# Mutating an antibody against an iron-sulfur cluster assembly accessory protein

The target is an iron-sulfur cluster assembly accessory protein from unclassified Enterobacteriaceae, possibly a single domain of it.

Target sequence: MKNTAKLLHLKCHQNYIGIFLTSTAYTRLLKINENNIDKKFIYLSLKKSGCLGHKYYITLFKKINNSILFFNKQIDIYIEQKNIFLIDGIIIDYEVQPFHNKFKYYNKNIQHVCGCGESFNIKNIQEK

Starting antibody Fv, numbered sequentially along each chain: VH: QVQLVQSGAEVKKPGSSVKVSCRASGGSIKNYIISWVRQAPGQGLEWMGGIFPLVDFAHYAQKFQGRVTITADASTSTAYMELSSLRSEDTAVYYCARGPGFKYFGGGDDVGGFDYWGQGTLVTVSS VL: AIRMTQSPSSVSASVGDRVTITCRASQSIYNELAWYQQKPGKAPKLLIYSASSLQSGVPSRFSGSGSGTDFTLTISSLQPEDFATYYCQQLLGLTYTFGPGTKVDIK

In silico complex, binder last:
Amino acid sequence: MKNTAKLLHLKCHQNYIGIFLTSTAYTRLLKINENNIDKKFIYLSLKKSGCLGHKYYITLFKKINNSILFFNKQIDIYIEQKNIFLIDGIIIDYEVQPFHNKFKYYNKNIQHVCGCGESFNIKNIQEK
Amino acid sequence: QVQLVQSGAEVKKPGSSVKVSCRASGGSIKNYIISWVRQAPGQGLEWMGGIFPLVDFAHYAQKFQGRVTITADASTSTAYMELSSLRSEDTAVYYCARGPGFKYFGGGDDVGGFDYWGQGTLVTVSS
Amino acid sequence: AIRMTQSPSSVSASVGDRVTITCRASQSIYNELAWYQQKPGKAPKLLIYSASSLQSGVPSRFSGSGSGTDFTLTISSLQPEDFATYYCQQLLGLTYTFGPGTKVDIK
């Protein structure tokens, strides 16, 4: 535990920037992998929020067609291709609090839309 | 050997803004958070915020949200900090600092702290 | 936000003394802690990172220990050039909070 890099980079075989993890996020994902006895896959996904926006979430799921893999030597994260615009270059933290722990997600291309701080709308992104 | 060279001292009136630059030479900033830290006379160090230039993402201490903007130009290895609505309490030396970085596959051992600091920029806010 | 405290706020010591400075975080920061030395009119200098790792070029009389919430910087035999202010810093996540500092003065 002596060499703690602050941000860890998951890269992709395709020409994407990657996913960046704080040390706590990385450690939490390693723990999820250790408990993953059913050979499921870690997915970073989006879902509709009750605040009329979107939320990021991490789940274990069966392999989905058209998934994109971000990886290092110890962690694989899969992304559905439809979501790549909102995920490439993301920074993920894991916030440890006295009564609950949760993943936090930081992406310059989002705008939060309610007081809960977890829902967001997509900022204007440049068309192709 | 990495050096961070900051722009020169400034005297500002209350209500104005200041923009301080921080240019890195002898090394890259793209793989590091570049932070801004201030120190009022006789006081301790106060982290204001930082930027990860590779993905153009800035994050700020809550105290400075809404008044501070941190940017970077990776092509010139330069970070900038702009503080608006200046008050006399903003009189301080403002430092830029490199760190922390992140670990690449097969990469170096660059870890764990603010390893290089700029020389500091005195900003004086007075009528 | 993670709050950092240091103790003592100041200490008077003689050359050759063993000096111990403590730092406490309001929640576990694992080993994500750095120690800095600052002399008047100068930028801080990194001494210790990851709680106990000695930065290149830093004398071996400096050592760091601890994990979780409680951390210690030790100067095993104080030298004249060690009179300075010492800061701890947490680096957990994306906010980087400094402790208030400990001034080490000549007795």

All structures and binding effects here are computed predictions, not laboratory measurements.

## Step 1: heavy F52L + K103Y, light Y30D

What happens when two aromatic residues go and another arrives?

Result: The variant scores far below the starting design, our first running best, and has no reliable pose. Heavy Phe52 originally packs against the target's Leu7, Phe20 and Ile91, heavy Lys103 forms a backbone hydrogen bond with target Leu7, and light Tyr30 rests on target Thr24. Shrinking either aromatic residue could weaken the packing, but the three effects cannot be separated.

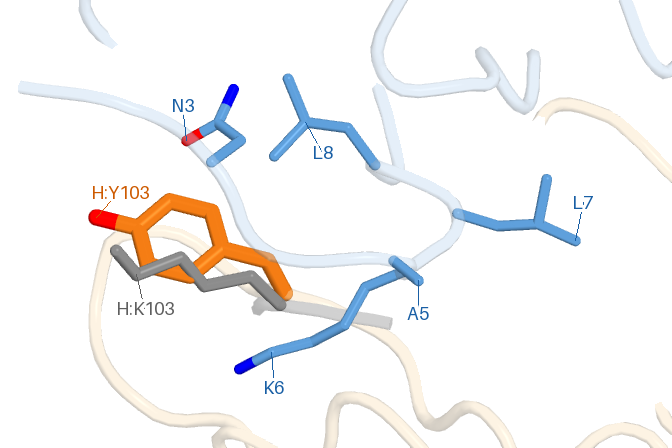
Heavy K103Y near target Lys6, Leu7 and Leu8, with the old side chain gray, the new one orange and target residues blue. These views use one predicted model apiece and draw its polar contacts as dashes; some don't hold up in repeat predictions, and the text doesn't count them.

## Step 2: heavy Y104I + D109E, light L92F

How does reshaping the CDR3 loops affect the fit?

Result: This combination ranks lower than the running best. Heavy Ile104 keeps tyrosine's contact with target His9 and adds Phe20, while light Phe92 extends from target Thr24 to Ser23. Heavy position 109 still has no steady partner, and heavy Phe105 gains target Asn15, Tyr16 and Ile17.

However, heavy Leu54 and Val55 leave target Phe20, and heavy Asp56 loses its salt bridge to target Lys108. The gains may come at the expense of CDR-H2.

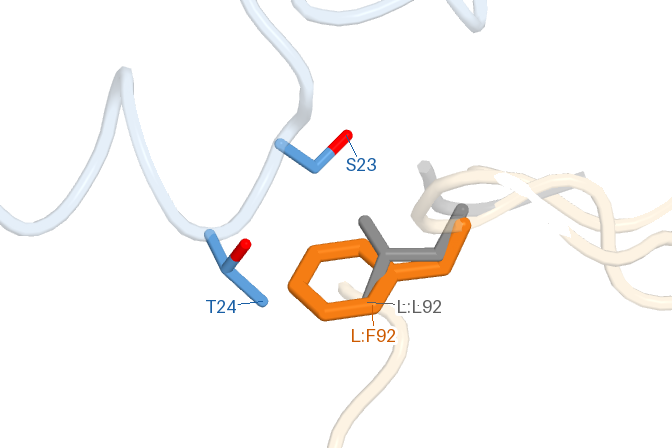
Light L92F beside target Ser23 and Thr24, with the old binder laid onto the new pose.

## Step 3: heavy F52V + Y104H, light G93E

What do two smaller side chains and an added acid do?

Result: They are predicted to impair binding severely, leaving no dependable pose. Valine has much less reach than heavy Phe52 across the hydrophobic patch, and histidine changes the ring against target His9. Light Gly93 only grazes target Thr22 and Asp93, so a glutamate there might meet crowding or charge repulsion. Any of these could contribute.

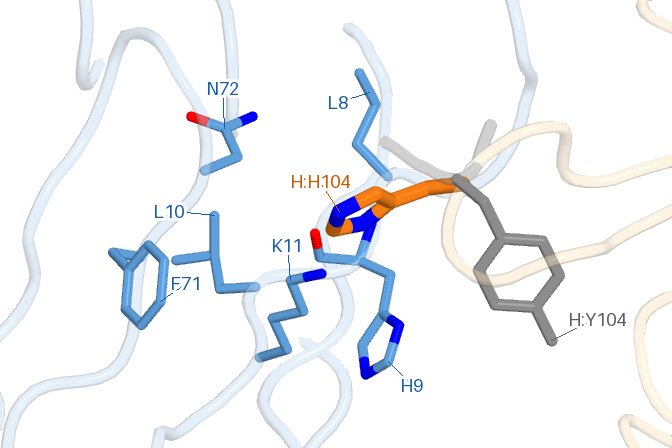
Heavy Y104H near target His9 and Lys11, with the variant laid onto the earlier pose.

## Step 4: light L92D

Can aspartate stand in for leucine?

Result: The mutant underperforms badly in silico, and its placement is uncertain. Light Leu92 packs against Thr24 in a target helix. Aspartate is also branched, but its charge is costly to shield from water, which probably makes it a poor partner here.

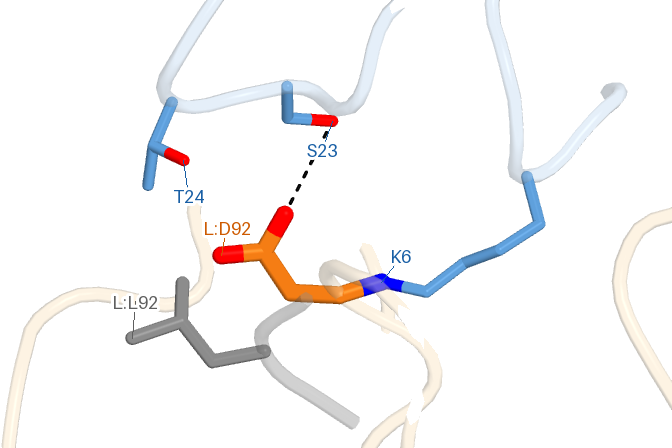
Light L92D near target Lys6, Ser23 and Thr24.

## Step 5: light E32G

What follows from removing this glutamate's side chain?

Result: The design ranks far lower, with no convincing docking arrangement. Light Glu32 hydrogen-bonds to target Ser23. Glycine removes that side chain and loosens the backbone, so lost polar anchoring and extra loop flexibility are both plausible causes.

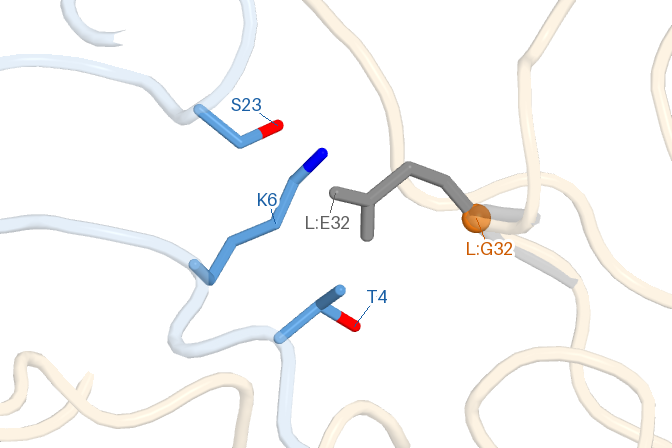
Light E32G near target Thr4, Lys6 and Ser23, with the variant laid onto the earlier pose.

## Step 6: heavy V55I, light S50N + L92M

How do three fairly conservative swaps fare?

Result: Together they score below the running best. Heavy Ile55 retains valine's packing against target Phe20 and Ile91 but loses Gly89. Light Asn50 skims target Thr4 as serine does, and light Met92 still meets target Thr24. The larger isoleucine may sit less snugly, though such small contact changes explain little.

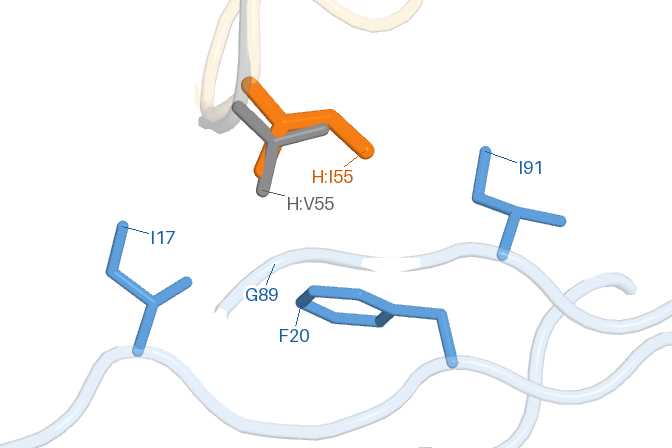
Heavy V55I among target Ile17, Phe20, Gly89 and Ile91.

## Step 7: heavy F102P

What does proline do at this position in CDR-H3?

Result: It is predicted to destabilize the complex. Heavy Phe102 spans target Leu7, His9 and Phe20, whereas proline reaches only Leu7. Other contacts disappear too: heavy Gly101's backbone bond to target Leu7, heavy Phe105's packing on target Lys11 and the heavy Asp56 salt bridge. Proline likely both covers less surface and bends the loop.

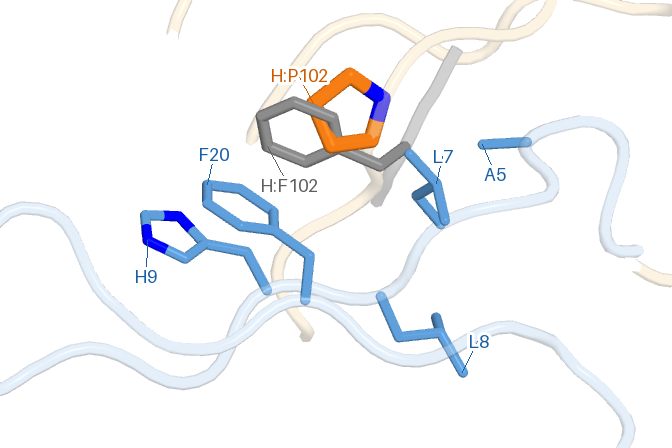
Heavy F102P near target Leu7, His9 and Phe20.

## Step 8: heavy G101T + V111S, light L92F

How do two new hydroxyl groups and an aromatic ring work together?

Result: The trio scores far below the running best and yields no trustworthy pose. Heavy Gly101 bonds backbone to backbone with target Leu7, and a branched threonine may not suit that geometry. Heavy Val111 has no steady target contact. Light Phe92 is compatible with a bound pose in step 2, which casts some suspicion on the heavy mutations.

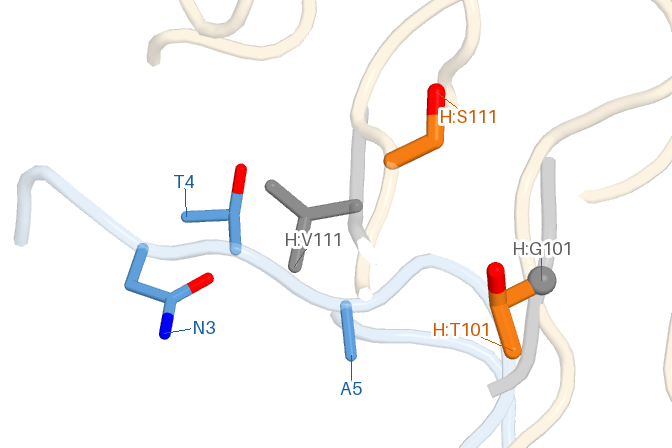
Heavy G101T + V111S near target Asn3, Thr4 and Ala5, with the variant laid onto the earlier pose.

## Step 9: heavy V55Q + D109L, light Y30A

What if polar and nonpolar character is redistributed?

Result: A steep drop in predicted binding follows, and the binder cannot be placed reliably. Glutamine puts a polar amide where heavy Val55 meets target Phe20, Gly89 and Ile91. Alanine removes light Tyr30's ring from target Thr24, while heavy Asp109 has no steady contact to lose. Poorer packing is plausible, but no single mutation is isolated.

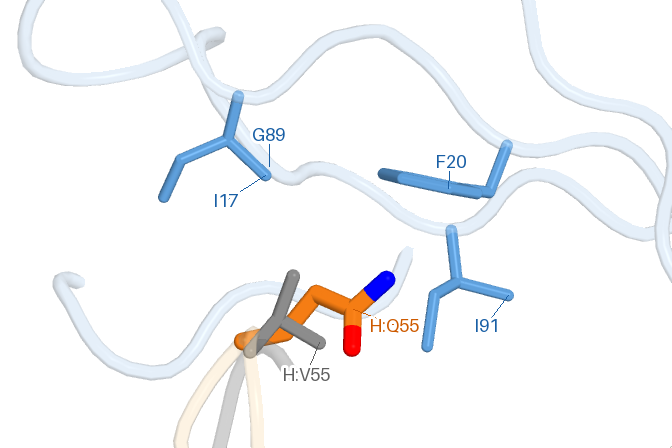
Heavy V55Q near target Phe20, Gly89 and Ile91.

## Step 10: heavy D109N

What is the effect of turning this acid into an amide?

Result: The variant ranks far lower and lacks a well-defined pose. Heavy Asp109 makes no steady contact with the target, so direct interactions do not explain this. Its charge might help shape CDR-H3 or attract the lysine-rich target from a distance.

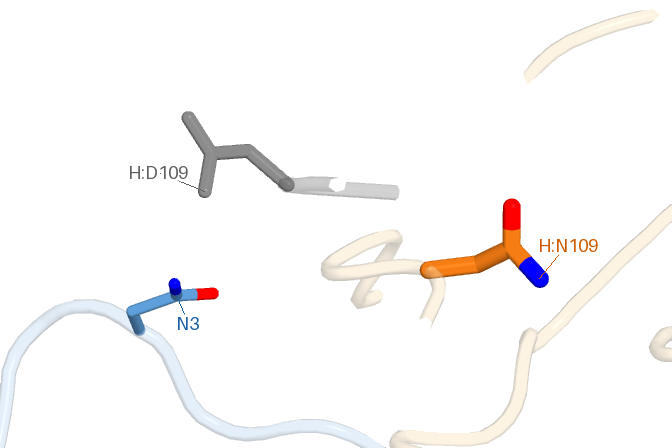
Heavy D109N near target Asn3, with the variant laid onto the earlier pose.

## Step 11: heavy P100K + F105G, light L94R

How does the interface respond to two positive charges and a glycine?

Result: The set is predicted to destabilize the complex greatly, and no clear pose emerges. Heavy Pro100 brushes target Lys6, so lysine could introduce repulsion. Glycine removes heavy Phe105's packing on target Lys11. Arginine brings charge to where light Leu94 nestles against target Thr22, Ile91 and Tyr106, a site that seems better suited to a hydrophobic residue.

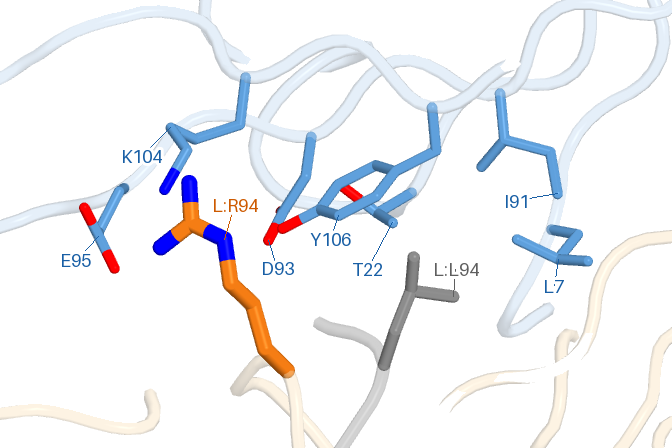
Light L94R near target Thr22, Ile91 and Tyr106, with the variant laid onto the earlier pose.

## Step 12: light N31S

Does a smaller polar residue change anything here?

Result: The mutant scores far below the running best. Neither asparagine nor serine at light position 31 touches the target steadily, yet heavy Lys103 loses its backbone bond to target Leu7. The effect appears indirect, and the contacts do not account for its size.

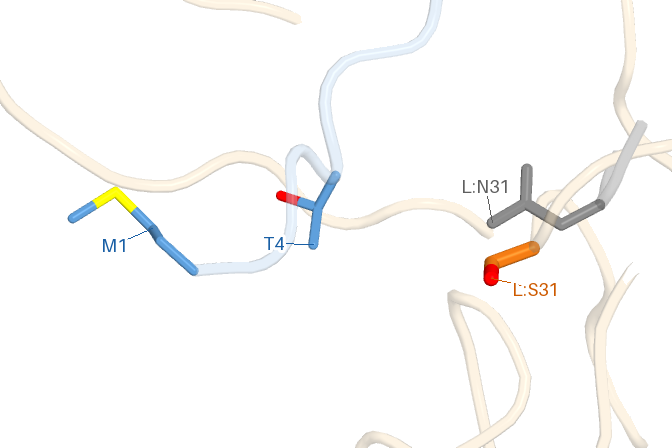
Light N31S near target Met1 and Thr4.

## Step 13: heavy I33L + F105Y, light G93R

What comes of two close substitutions plus an arginine?

Result: The combination underperforms by a wide margin in silico, with its pose unresolved. Heavy Ile33 packs against target Leu7 and heavy Phe105 against target Lys11, and their replacements keep similar chemistry. Arginine at light Gly93 is the most drastic change and may crowd target Thr22 and Asp93, although it is not tested alone.

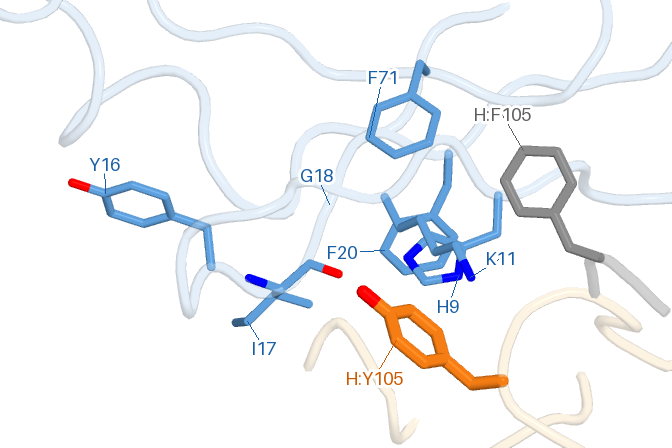
Heavy F105Y near target His9, Lys11 and Ile17, with the variant laid onto the earlier pose.

## Step 14: light E32Y + L91E + L94V

What happens when the light chain's acid moves and a leucine shrinks?

Result: The design ranks far lower and binds in a different modelled pose. Light Tyr32 gives up glutamate's bond to target Ser23, instead packing on target Leu86 and Asn109 and bonding to the latter's backbone. Light position 91, previously without a steady partner, also gains a backbone bond to target Asn109. Light Val94 trades target Thr22, Ile91 and Tyr106 for Ile17 and Lys108. The new contacts apparently do not compensate for the original ones.

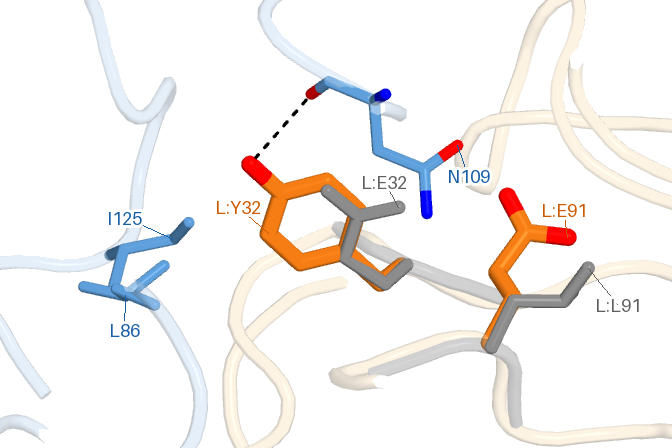
Light E32Y + L91E near target Leu86, Asn109 and Ile125, with the old binder laid onto the new pose.

## Step 15: heavy F105P

Can proline take this phenylalanine's place?

Result: The swap is predicted to impair binding sharply. Heavy Phe105 packs on target Lys11, while proline only grazes His9 and Lys11. The heavy Asp56 salt bridge and heavy Gly101's backbone bond to target Leu7 also vanish. Proline's constrained backbone may distort CDR-H3.

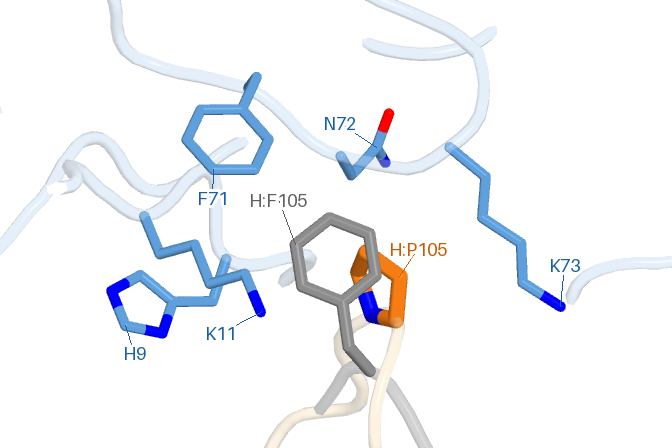
Heavy F105P near target His9, Lys11 and Asn72.

## Step 16: heavy F105N

Can asparagine take the same phenylalanine's place?

Result: It outperforms the starting design in silico, so heavy F105N joins the running best. Asparagine drops the packing on target Lys11 and has no steady contact, while heavy Tyr104 gains target Ile17. Heavy Phe102 leaves target His9, and the heavy Asp56 salt bridge and Gly101 bond are lost, just as with proline.

The contacts therefore do not explain the gain. The ring seems dispensable, and asparagine may suit an exposed loop position without imposing proline's rigidity.

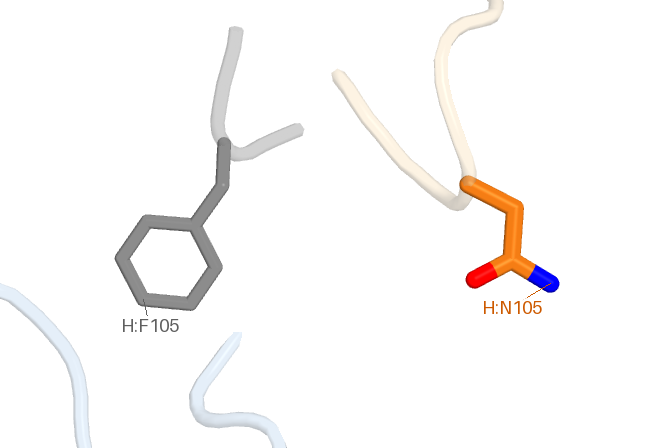
Heavy F105N, with the old binder laid onto the new pose and no target residue close enough to draw.

## Step 17: heavy I33L, light Y30W + S50G

What do a larger ring and two subtler swaps do alongside heavy Asn105?

Result: The variant scores above the running best, and all three mutations are kept. In the previous design, light Tyr30 only brushes target Thr24, whereas tryptophan packs along the helix at Ser23, Thr24 and Thr27. Heavy Leu33 and light Gly50 give up faint contacts with target Leu7 and Thr4, respectively.

The pose shifts. Heavy Gly101 regains its bond to target Leu7, heavy Lys103 meets target Ala5, and heavy Phe52 trades target Phe20 for Lys6. Heavy Val55 leaves target Ile91, and heavy Tyr104 leaves target Ile17. Tryptophan's broad face is an attractive explanation, but the credit belongs to the set.

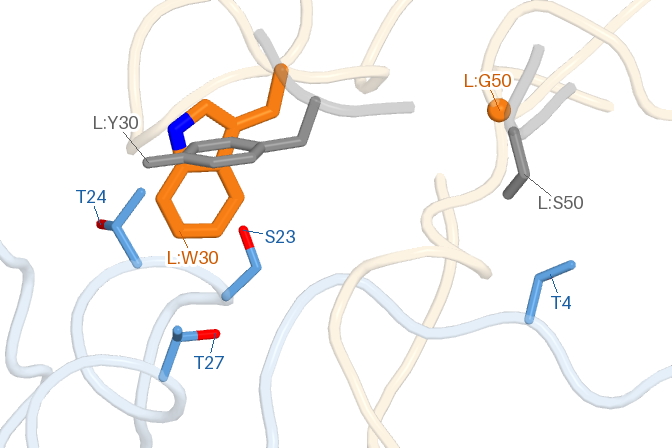
Light Y30W + S50G near target Thr4, Ser23, Thr24 and Thr27.

## What this target wants from a binder

The best design overall carries heavy I33L + F105N and light Y30W + S50G. It ranks higher than the start, with a moderately confident predicted interface.

Final sequence: VH: QVQLVQSGAEVKKPGSSVKVSCRASGGSIKNYLISWVRQAPGQGLEWMGGIFPLVDFAHYAQKFQGRVTITADASTSTAYMELSSLRSEDTAVYYCARGPGFKYNGGGDDVGGFDYWGQGTLVTVSS VL: AIRMTQSPSSVSASVGDRVTITCRASQSIWNELAWYQQKPGKAPKLLIYGASSLQSGVPSRFSGSGSGTDFTLTISSLQPEDFATYYCQQLLGLTYTFGPGTKVDIK

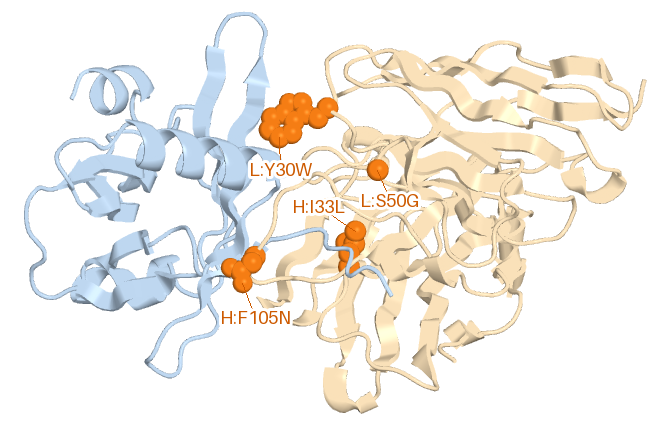
The final complex, with the target pale blue, the binder pale orange and mutated side chains as orange spheres.

The predictions favor hydrophobic cover over the target's Leu7, Phe20, Ile91 and Tyr106. Aromatic heavy Phe52, Phe57 and Phe102 supply it, together with aliphatic heavy Leu54, heavy Val55 and light Leu94. Against the target helix, the favored arrangement is a broad ring at light 30, leucine at light 92 and glutamate at light 32. That glutamate bonds to target Ser23 and, in the final model, forms a salt bridge with target Lys6.

CDR-H3 pairs with the target's backbone at Lys6, Leu7 and His9 through heavy Gly101 and Lys103, and a small polar asparagine is preferred at heavy 105. Heavy Asp109 and light Asn31 look worth keeping despite their lack of steady contacts.

The models argue against proline at heavy 102 or 105, aspartate at light 92 and glycine at light 32. Shrinking heavy Phe52 or adding charge at light 93 or 94 also looks risky, though that evidence comes only from combined mutations.